# A nanobody meets a bAvd-like domain, mutation by mutation

A lone tryptophan sits on a helix near the C-terminal end of our target, a bAvd-like domain-containing protein from Bacteroidota. The surrounding site mixes hydrophobic, polar and charged residues from both ends of the chain. The binder is a 124-residue nanobody with three variable loops, CDR1, CDR2 and CDR3.

Target sequence: MAIYDNLPVFKETYDLLLQFIRLSNGLQRDFRYTIGERLRSVMMDLCIDIYRANADREKLTFIATAREKVVAIKIQIRVLHDTRQISTKQYAQLIDHIESISKQLASWNKYVKKQRTENELK

Starting nanobody: QVQLVESGGGMVQPGGSLRLSCAASGFTFKYYAMAWVRRAPGKGPEWVSTISVLSGSTYYADSVKGRFTISRDNAKNTLYLQMNSLKPEDTALYYCARNSGYGGIESLEGLDYWGQGTQVTVSS

The two are predicted to dock like this:
């Protein structure tokens, strides 16, 4: 419980954040301090959502918020690629990370919903 | 449909080595952490090892640390367990399992799909 690395989805999200921080040093200044800063912030908040989903009984709320952030991250990474701020290789690496996170969050959401149905929540 | 098929088990003398393989299909293998779990005769399941998503970080139970090596080939959708310096207490049915991402690295609770297992027997 203490360190958040016991969950594969958390570790993947943390690694994405670290990878983006290193990559962001190469962004043009205007992009670095606009979409770059926003993207770092959203990735950090995604880590926190995953932490909260693990710790809280009302897991579906935090998982839903995390999945919205996954979409926001995908869009902003695409913008960086379409504006040529990151290479196709860099884009592919970031997308591999975020797609892995997306699938793990979807599995988690499905599991929690199944548990609620079996418990006949009212 | 998710399928995990283990192979490579057999009988070996103490001190010997075996390499287990797990063929994965029906899902995007590289996006999931994978684990090996074993069940010794008359005992419940015991977590053995986990390999992380993409990056390949590895984790081991204390009882196998230094003797077993988990690895994966994402291009071939295959998980491996190299077992060296085998002991009689390593005798078990060894399962390949997928970690859904929300179960702890060292825990069984997050393992959502399991293979049928491959038998490893270590005796003189």
């Amino acid at each position: 419980m203490a360190i958040y690395d016991n969950l594969p989805v958390f570790k993947e999200t943390y690694d994405l954040l670290l990878q983006f921080i290193r990559l962001s040093n190469g962004l043009q200044r205007d992009f670095r301090y606009t979409i770059g800063e926003r993207l770092r912030s959203v990735m950090m908040d995604l880590c926190i959502d995953i932490y909260r989903a693990n710790a809280d009984r009302e897991k579906l709320t935090f998982i839903a918020t995390a999945r919205e952030k996954v979409v926001a991250i995908k869009i902003q990474i695409r913008v960086l690629h379409d504006t040529r701020q990151i290479s196709t290789k860099q884009y592919a690496q970031l997308i591999d990370h975020i797609e892995s996170i997306s699938k793990q969050l979807a599995s988690w959401n499905k599991y929690v919903k199944k548990q609620r149905t079996e418990n006949e929540l009212k | 449909q998710v399928q995990l098929v283990e192979s490579g088990g057999g009988m070996v003398q103490p001190g010997g080595s075996l390499r287990l393989s797990c063929a994965a299909s029906g899902f995007t293998f590289k996006y999931y952490a994978m684990a090996w779990v074993r069940r010794a005769p008359g005992k419940g399941p015991e977590w053995v090892s986990t390999i992380s998503v993409l990056s390949g970080s590895t984790y081991y139970a204390d009882s196998v640390k230094g003797r077993f090596t988990i690895s994966r080939d994402n291009a071939k959708n295959t998980l491996y367990l190299q077992m060296n310096s085998l002991k009689p207490e390593d005798t078990a049915l060894y399962y390949c399992a997928r970690n859904s991402g929300y179960g702890g690295i060292e825990s069984l609770e997050g393992l959502d799909y399991w293979g049928q297992g491959t038998q490893v027997t270590v005796s003189s």

Every structure and binding outcome here comes from computation, with nothing measured at the bench. Each design is made from the template, meaning the best sequence so far, and compared with it. Numbering runs sequentially along each chain instead of following an antibody scheme. All mutations are in the nanobody, and target residues are labelled as such.

## Design 1: N99→V and I105→P

Weaker binding is computed for N99→V with I105→P. These CDR3 mutations remove a polar amide and restrict the backbone. Neither the starting nanobody nor the variant can be placed reliably on the target, so contacts cannot explain the result.

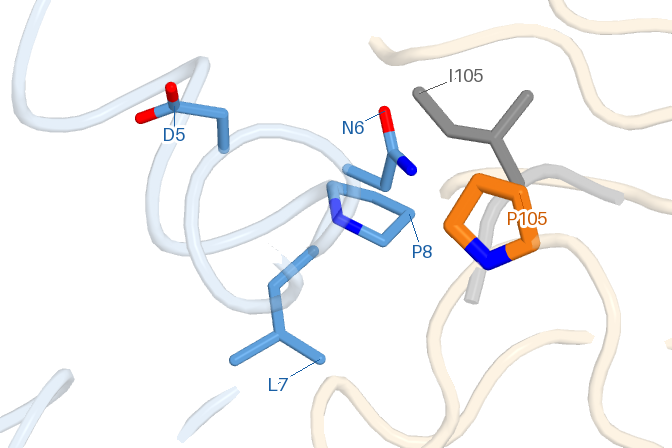
I105→P near target D5, N6, L7 and P8, with the old side chain gray, the new one orange and target residues blue. Dashes in these pictures mark polar contacts in a single prediction; the discussion ignores those that don't recur across predictions.

## Design 2: Y102→T

The Y102→T variant shows a predicted loss in affinity. A large aromatic side chain in CDR3 gives way to a small polar one. The ring may supply useful surface, but there is no trustworthy pose to check this against.

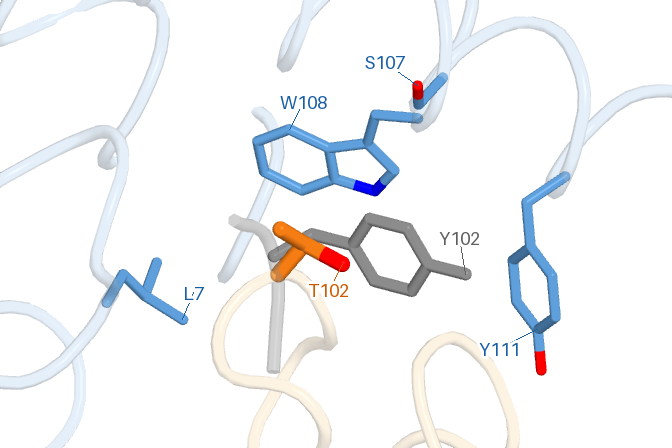
Y102→T with target L7, S107, W108 and Y111.

## Design 3: S100→T and G101→L

Following S100→T and G101→L, modelled affinity falls below the template's. Both add bulk to CDR3, and replacing glycine limits how the backbone can bend. With both poses uncertain, the cause stays open, and the starting sequence remains the template.

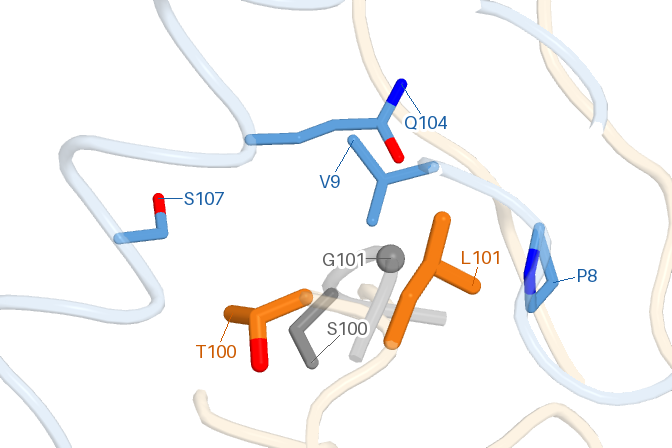
S100→T and G101→L with target P8, V9, Q104 and S107.

## Design 4: Y31→F

Y31→F against the template: the predicted advantage goes to the template. This CDR1 mutation keeps the ring and removes only its hydroxyl. That suggests a role for the hydroxyl, although neither model is firm enough to identify a partner.

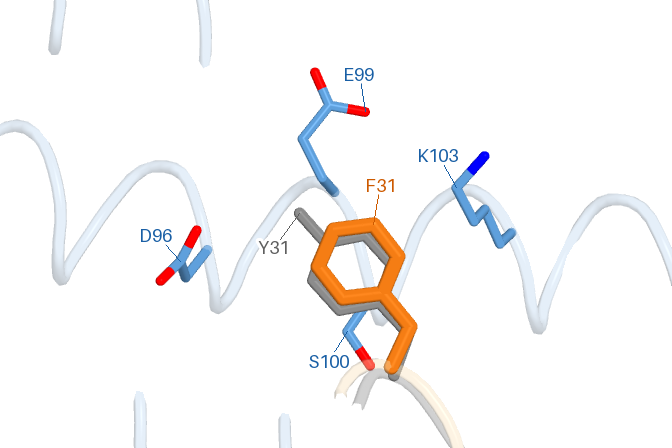
Y31→F with target D96, E99, S100 and K103.

## Design 5: I105→M

I105→M is predicted to make the nanobody bind far better. The complex now has a well-defined pose, in which M105 of CDR3 lies against target N6, P8 and K11 and forms a backbone-to-backbone hydrogen bond with that N6.

Isoleucine branches right beside the backbone, whereas methionine is unbranched and flexible. That freedom may let it fit around the target's proline while the two backbones pair. I105→M is carried forward.

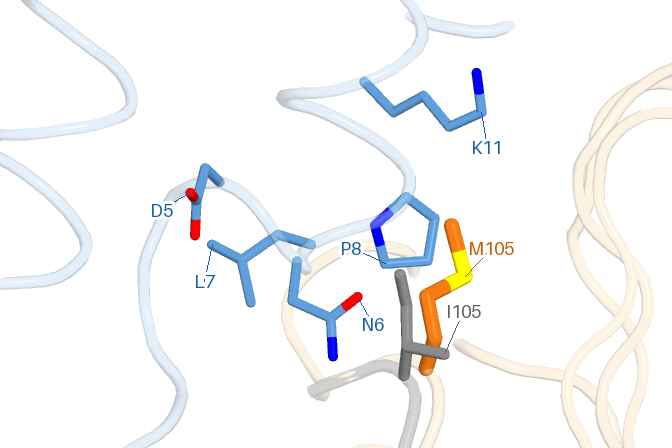
I105→M with target D5, N6, L7, P8 and K11.

## Design 6: G104→P

After G104→P, the nanobody is expected to hold the target about as tightly as the template does. G104 in CDR3 only grazes target A2, N6 and L7, while proline settles against that leucine. Elsewhere, nanobody R98 loses its hydrogen bond to target S107. The gain and loss may cancel, and the template keeps glycine.

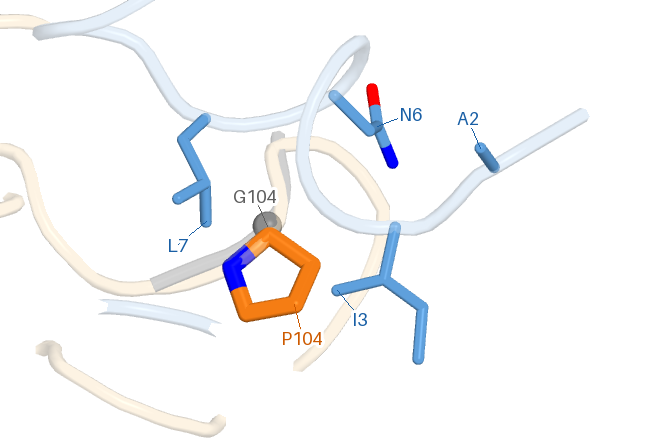
G104→P with target A2, I3, N6 and L7.

## Design 7: Y32→F

Computed binding is essentially unaltered by Y32→F. In CDR1, Y32 rests against target K103 and Q104 and hydrogen-bonds to target S107. Phenylalanine loses that bond but lies against all three residues, so the hydroxyl appears dispensable here. The template keeps Y32.

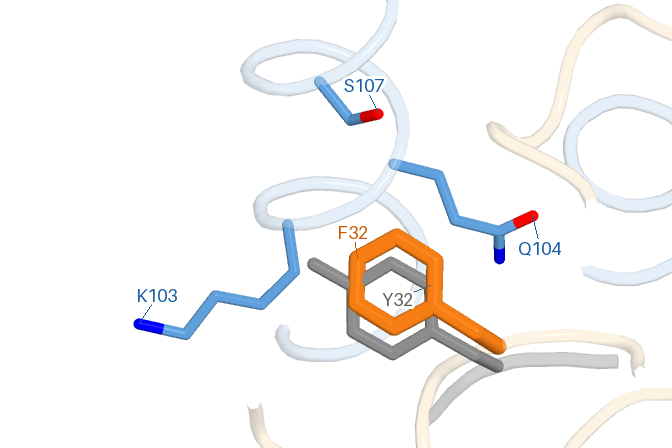
Y32→F with target K103, Q104 and S107.

## Design 8: Y31→R

The Y31→R variant suffers a large predicted loss in affinity. In the template, Y31 spreads across target D96, E99, S100 and K103, and its backbone hydrogen-bonds to target S100 and Q104. With arginine, no reliable pose emerges.

A positive charge might look attractive beside two acidic residues, but target K103 is positive too, and a flexible chain probably cannot replace the ring's broad face. Y31 stays.

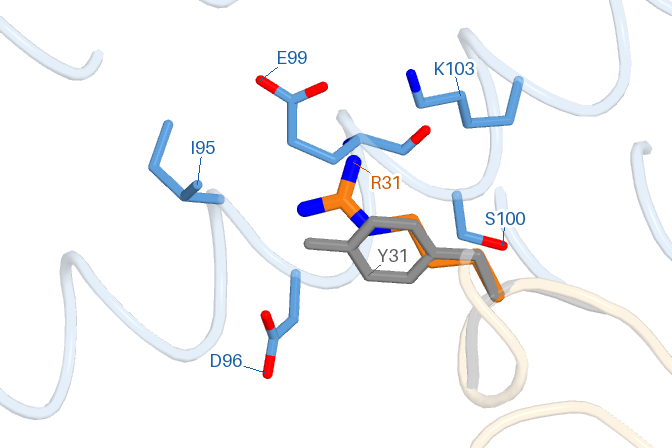
Y31→R, with the variant laid onto the earlier design's pose, beside target I95, D96, E99, S100 and K103.

## Design 9: V53→T

With V53→T, predicted affinity rises above the template's. V53 in CDR2 sits against target E12, offering only hydrocarbon to a charged residue. Threonine has nearly the same shape, with a hydroxyl in place of one methyl, and it hydrogen-bonds to that glutamate. Supplying a polar partner without adding bulk probably explains the gain. V53→T joins the template.

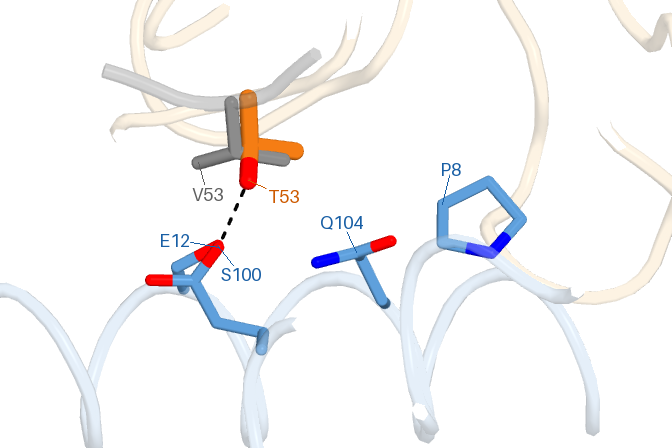
V53→T with target P8, E12, S100 and Q104.

## Design 10: G101→S and M105→Q

Set G101→S with M105→Q against the template, and predicted binding favors the template by a wide margin. Both original residues make backbone-to-backbone hydrogen bonds, G101 with target V9 and M105 with target N6. Methionine also lies along target N6, P8 and K11.

The variant has no dependable pose. Serine could crowd the close backbone approach, and glutamine's amide could be too polar for methionine's place, but this design cannot separate the two effects.

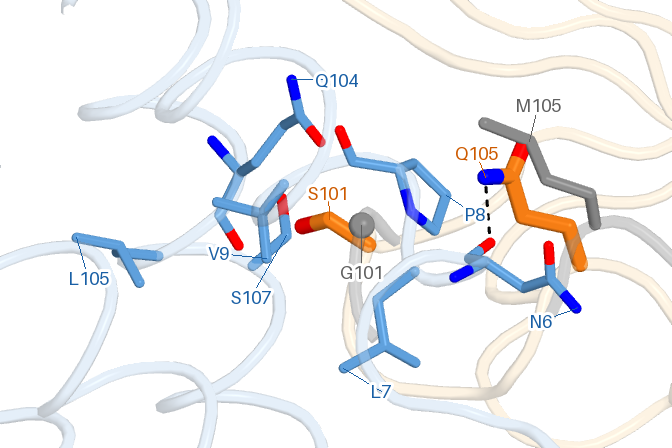
G101→S and M105→Q with target residues including N6, L7, P8, V9 and Q104.

## Design 11: Y31→R and G110→S

Together, Y31→R and G110→S are predicted to make the nanobody bind far worse. In this template, Y31 has its earlier contacts plus a hydrogen bond to target D96, while G110 in CDR3 just brushes target Y111. The variant cannot be placed with confidence. Y31→R alone has a similar effect in design 8, so we learn little about G110→S.

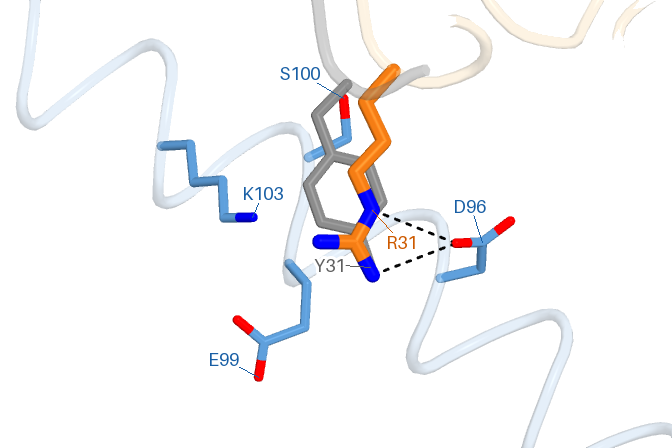
Y31→R with target D96, E99, S100 and K103.

## Design 12: T53→I

After T53→I, the modelled grip on the target is much looser than the template's. Isoleucine has no hydroxyl to preserve threonine's hydrogen bond to target E12, and the pose becomes uncertain. Valine also lacks the hydroxyl yet supports a pose, which suggests that isoleucine's extra carbon crowds the site as well. T53 stays.

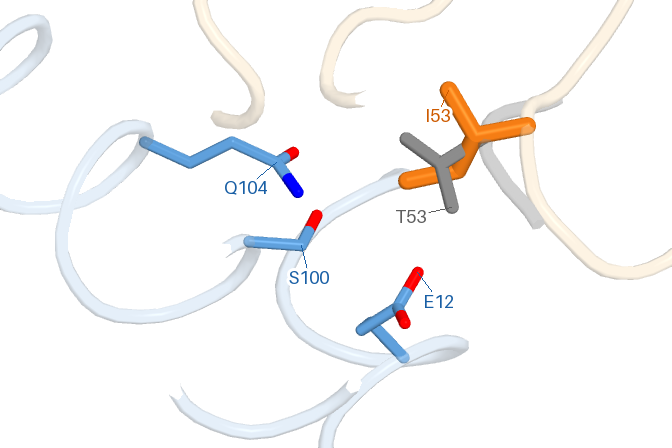
T53→I with target E12, S100 and Q104.

## Design 13: Y102→L

For Y102→L, the computation gives weaker binding. Y102 leans on target W108, the lone tryptophan, and on target Y111. Leucine touches the same pair, so the contact partners alone do not explain the loss. A flat ring probably suits these aromatic neighbors better, a reading that also fits Y102→T. The template keeps tyrosine.

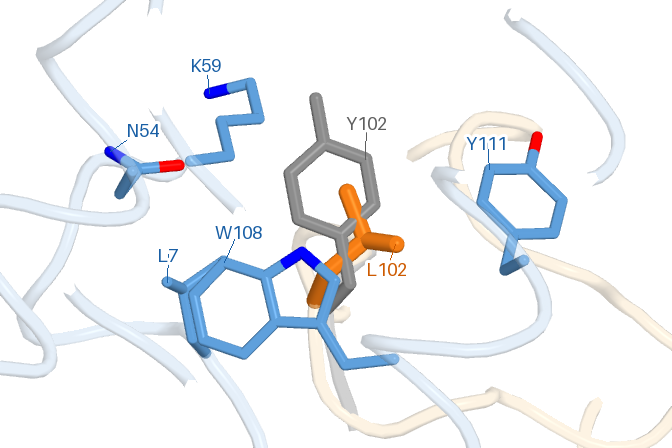
Y102→L with target L7, N54, K59, W108 and Y111.

## Design 14: S52→T and S100→A

The variant carrying S52→T and S100→A shows a predicted gain in affinity. In CDR2, position 52 rests against target K11 both before and after. In CDR3, nanobody S100 sits against target S107, whereas alanine only skims target Q104 and S107.

The neighbors change too. Nanobody Y102 gains contact with target S107, nanobody Y32 and R98 lose their hydrogen bonds to it, and Y32 loses another to the backbone of target K103. A better seat for the Y102 ring may outweigh those losses, but neither mutation can be credited alone. Both are carried forward.

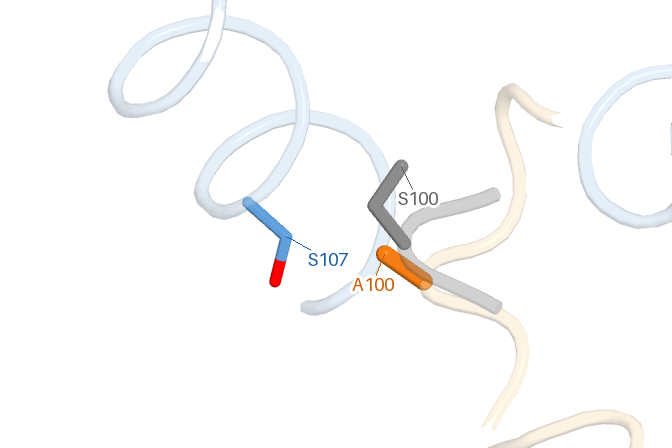
S100→A with target S107.

## Design 15: G101→V

Following G101→V, predicted affinity drops steeply relative to the template. Glycine's backbone hydrogen-bonds to that of target V9, and the valine variant has no credible pose. Because this mutation comes alone, it points directly at position 101. A branched side chain likely obstructs the close approach or disfavors the bend that the loop needs. G101 stays.

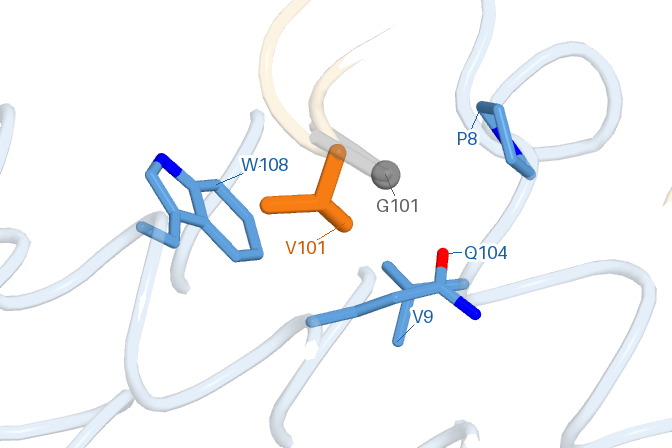
G101→V with target P8, V9, Q104 and W108.

## Design 16: G101→V and E106→N

G101→V with E106→N against the template: the template has a large predicted advantage in binding. Its G101 pairs with the backbone of target V9, while E106, also in CDR3, hardly reaches target N6. The variant's pose is again unresolved. Removing the negative charge does not rescue G101→V, and the effect of E106→N alone remains unknown.

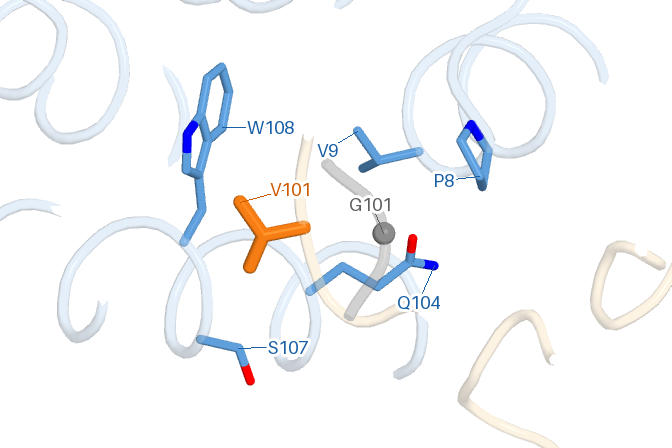
G101→V with target P8, V9, Q104, S107 and W108.

## The resulting nanobody

Design 14 ranks best overall, carrying S52→T, V53→T, S100→A and I105→M. It has a confidently modelled interface and is predicted to bind far better than the starting nanobody.

Final sequence: QVQLVESGGGMVQPGGSLRLSCAASGFTFKYYAMAWVRRAPGKGPEWVSTITTLSGSTYYADSVKGRFTISRDNAKNTLYLQMNSLKPEDTALYYCARNAGYGGMESLEGLDYWGQGTQVTVSS

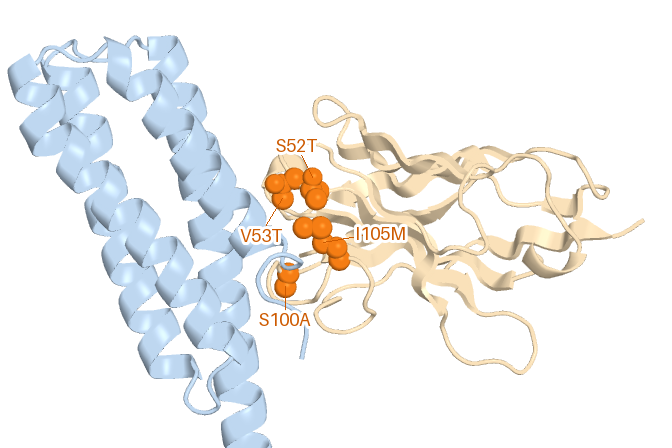
The whole final complex, with the target pale blue, the nanobody pale orange and side chains that differ from the start as orange spheres.

## What this target wants from a binder

The predictions favor a CDR3 that pairs its backbone with the target's N-terminal segment. Glycine suits position 101, beside target V9, and flexible, hydrophobic methionine suits position 105, against target N6, P8 and K11. Between them, tyrosine at 102 presents a ring to target S107, W108 and Y111. Nanobody N99 and A33 add further contact with target P8.

In CDR1, the models prefer tyrosine at 31, lying across target D96, E99, S100 and K103. Next to it, nanobody K30 forms a salt bridge with target D96, although no design tests its importance. In CDR2, small, polar threonine at 53 partners target E12, while nanobody L54 covers target E12, D96 and H97. Threonine at 52 and alanine at 100 are favored as a pair.

The predictions argue against bulk at 101, arginine or phenylalanine at 31, purely hydrophobic side chains at 53, leucine or threonine at 102, and isoleucine at 105. Phenylalanine at 32 and proline at 104 are tolerated without benefit. Hydrogen bonds deserve to be judged individually: the one to target E12 accompanies better predicted binding, while those to target S107 appear expendable.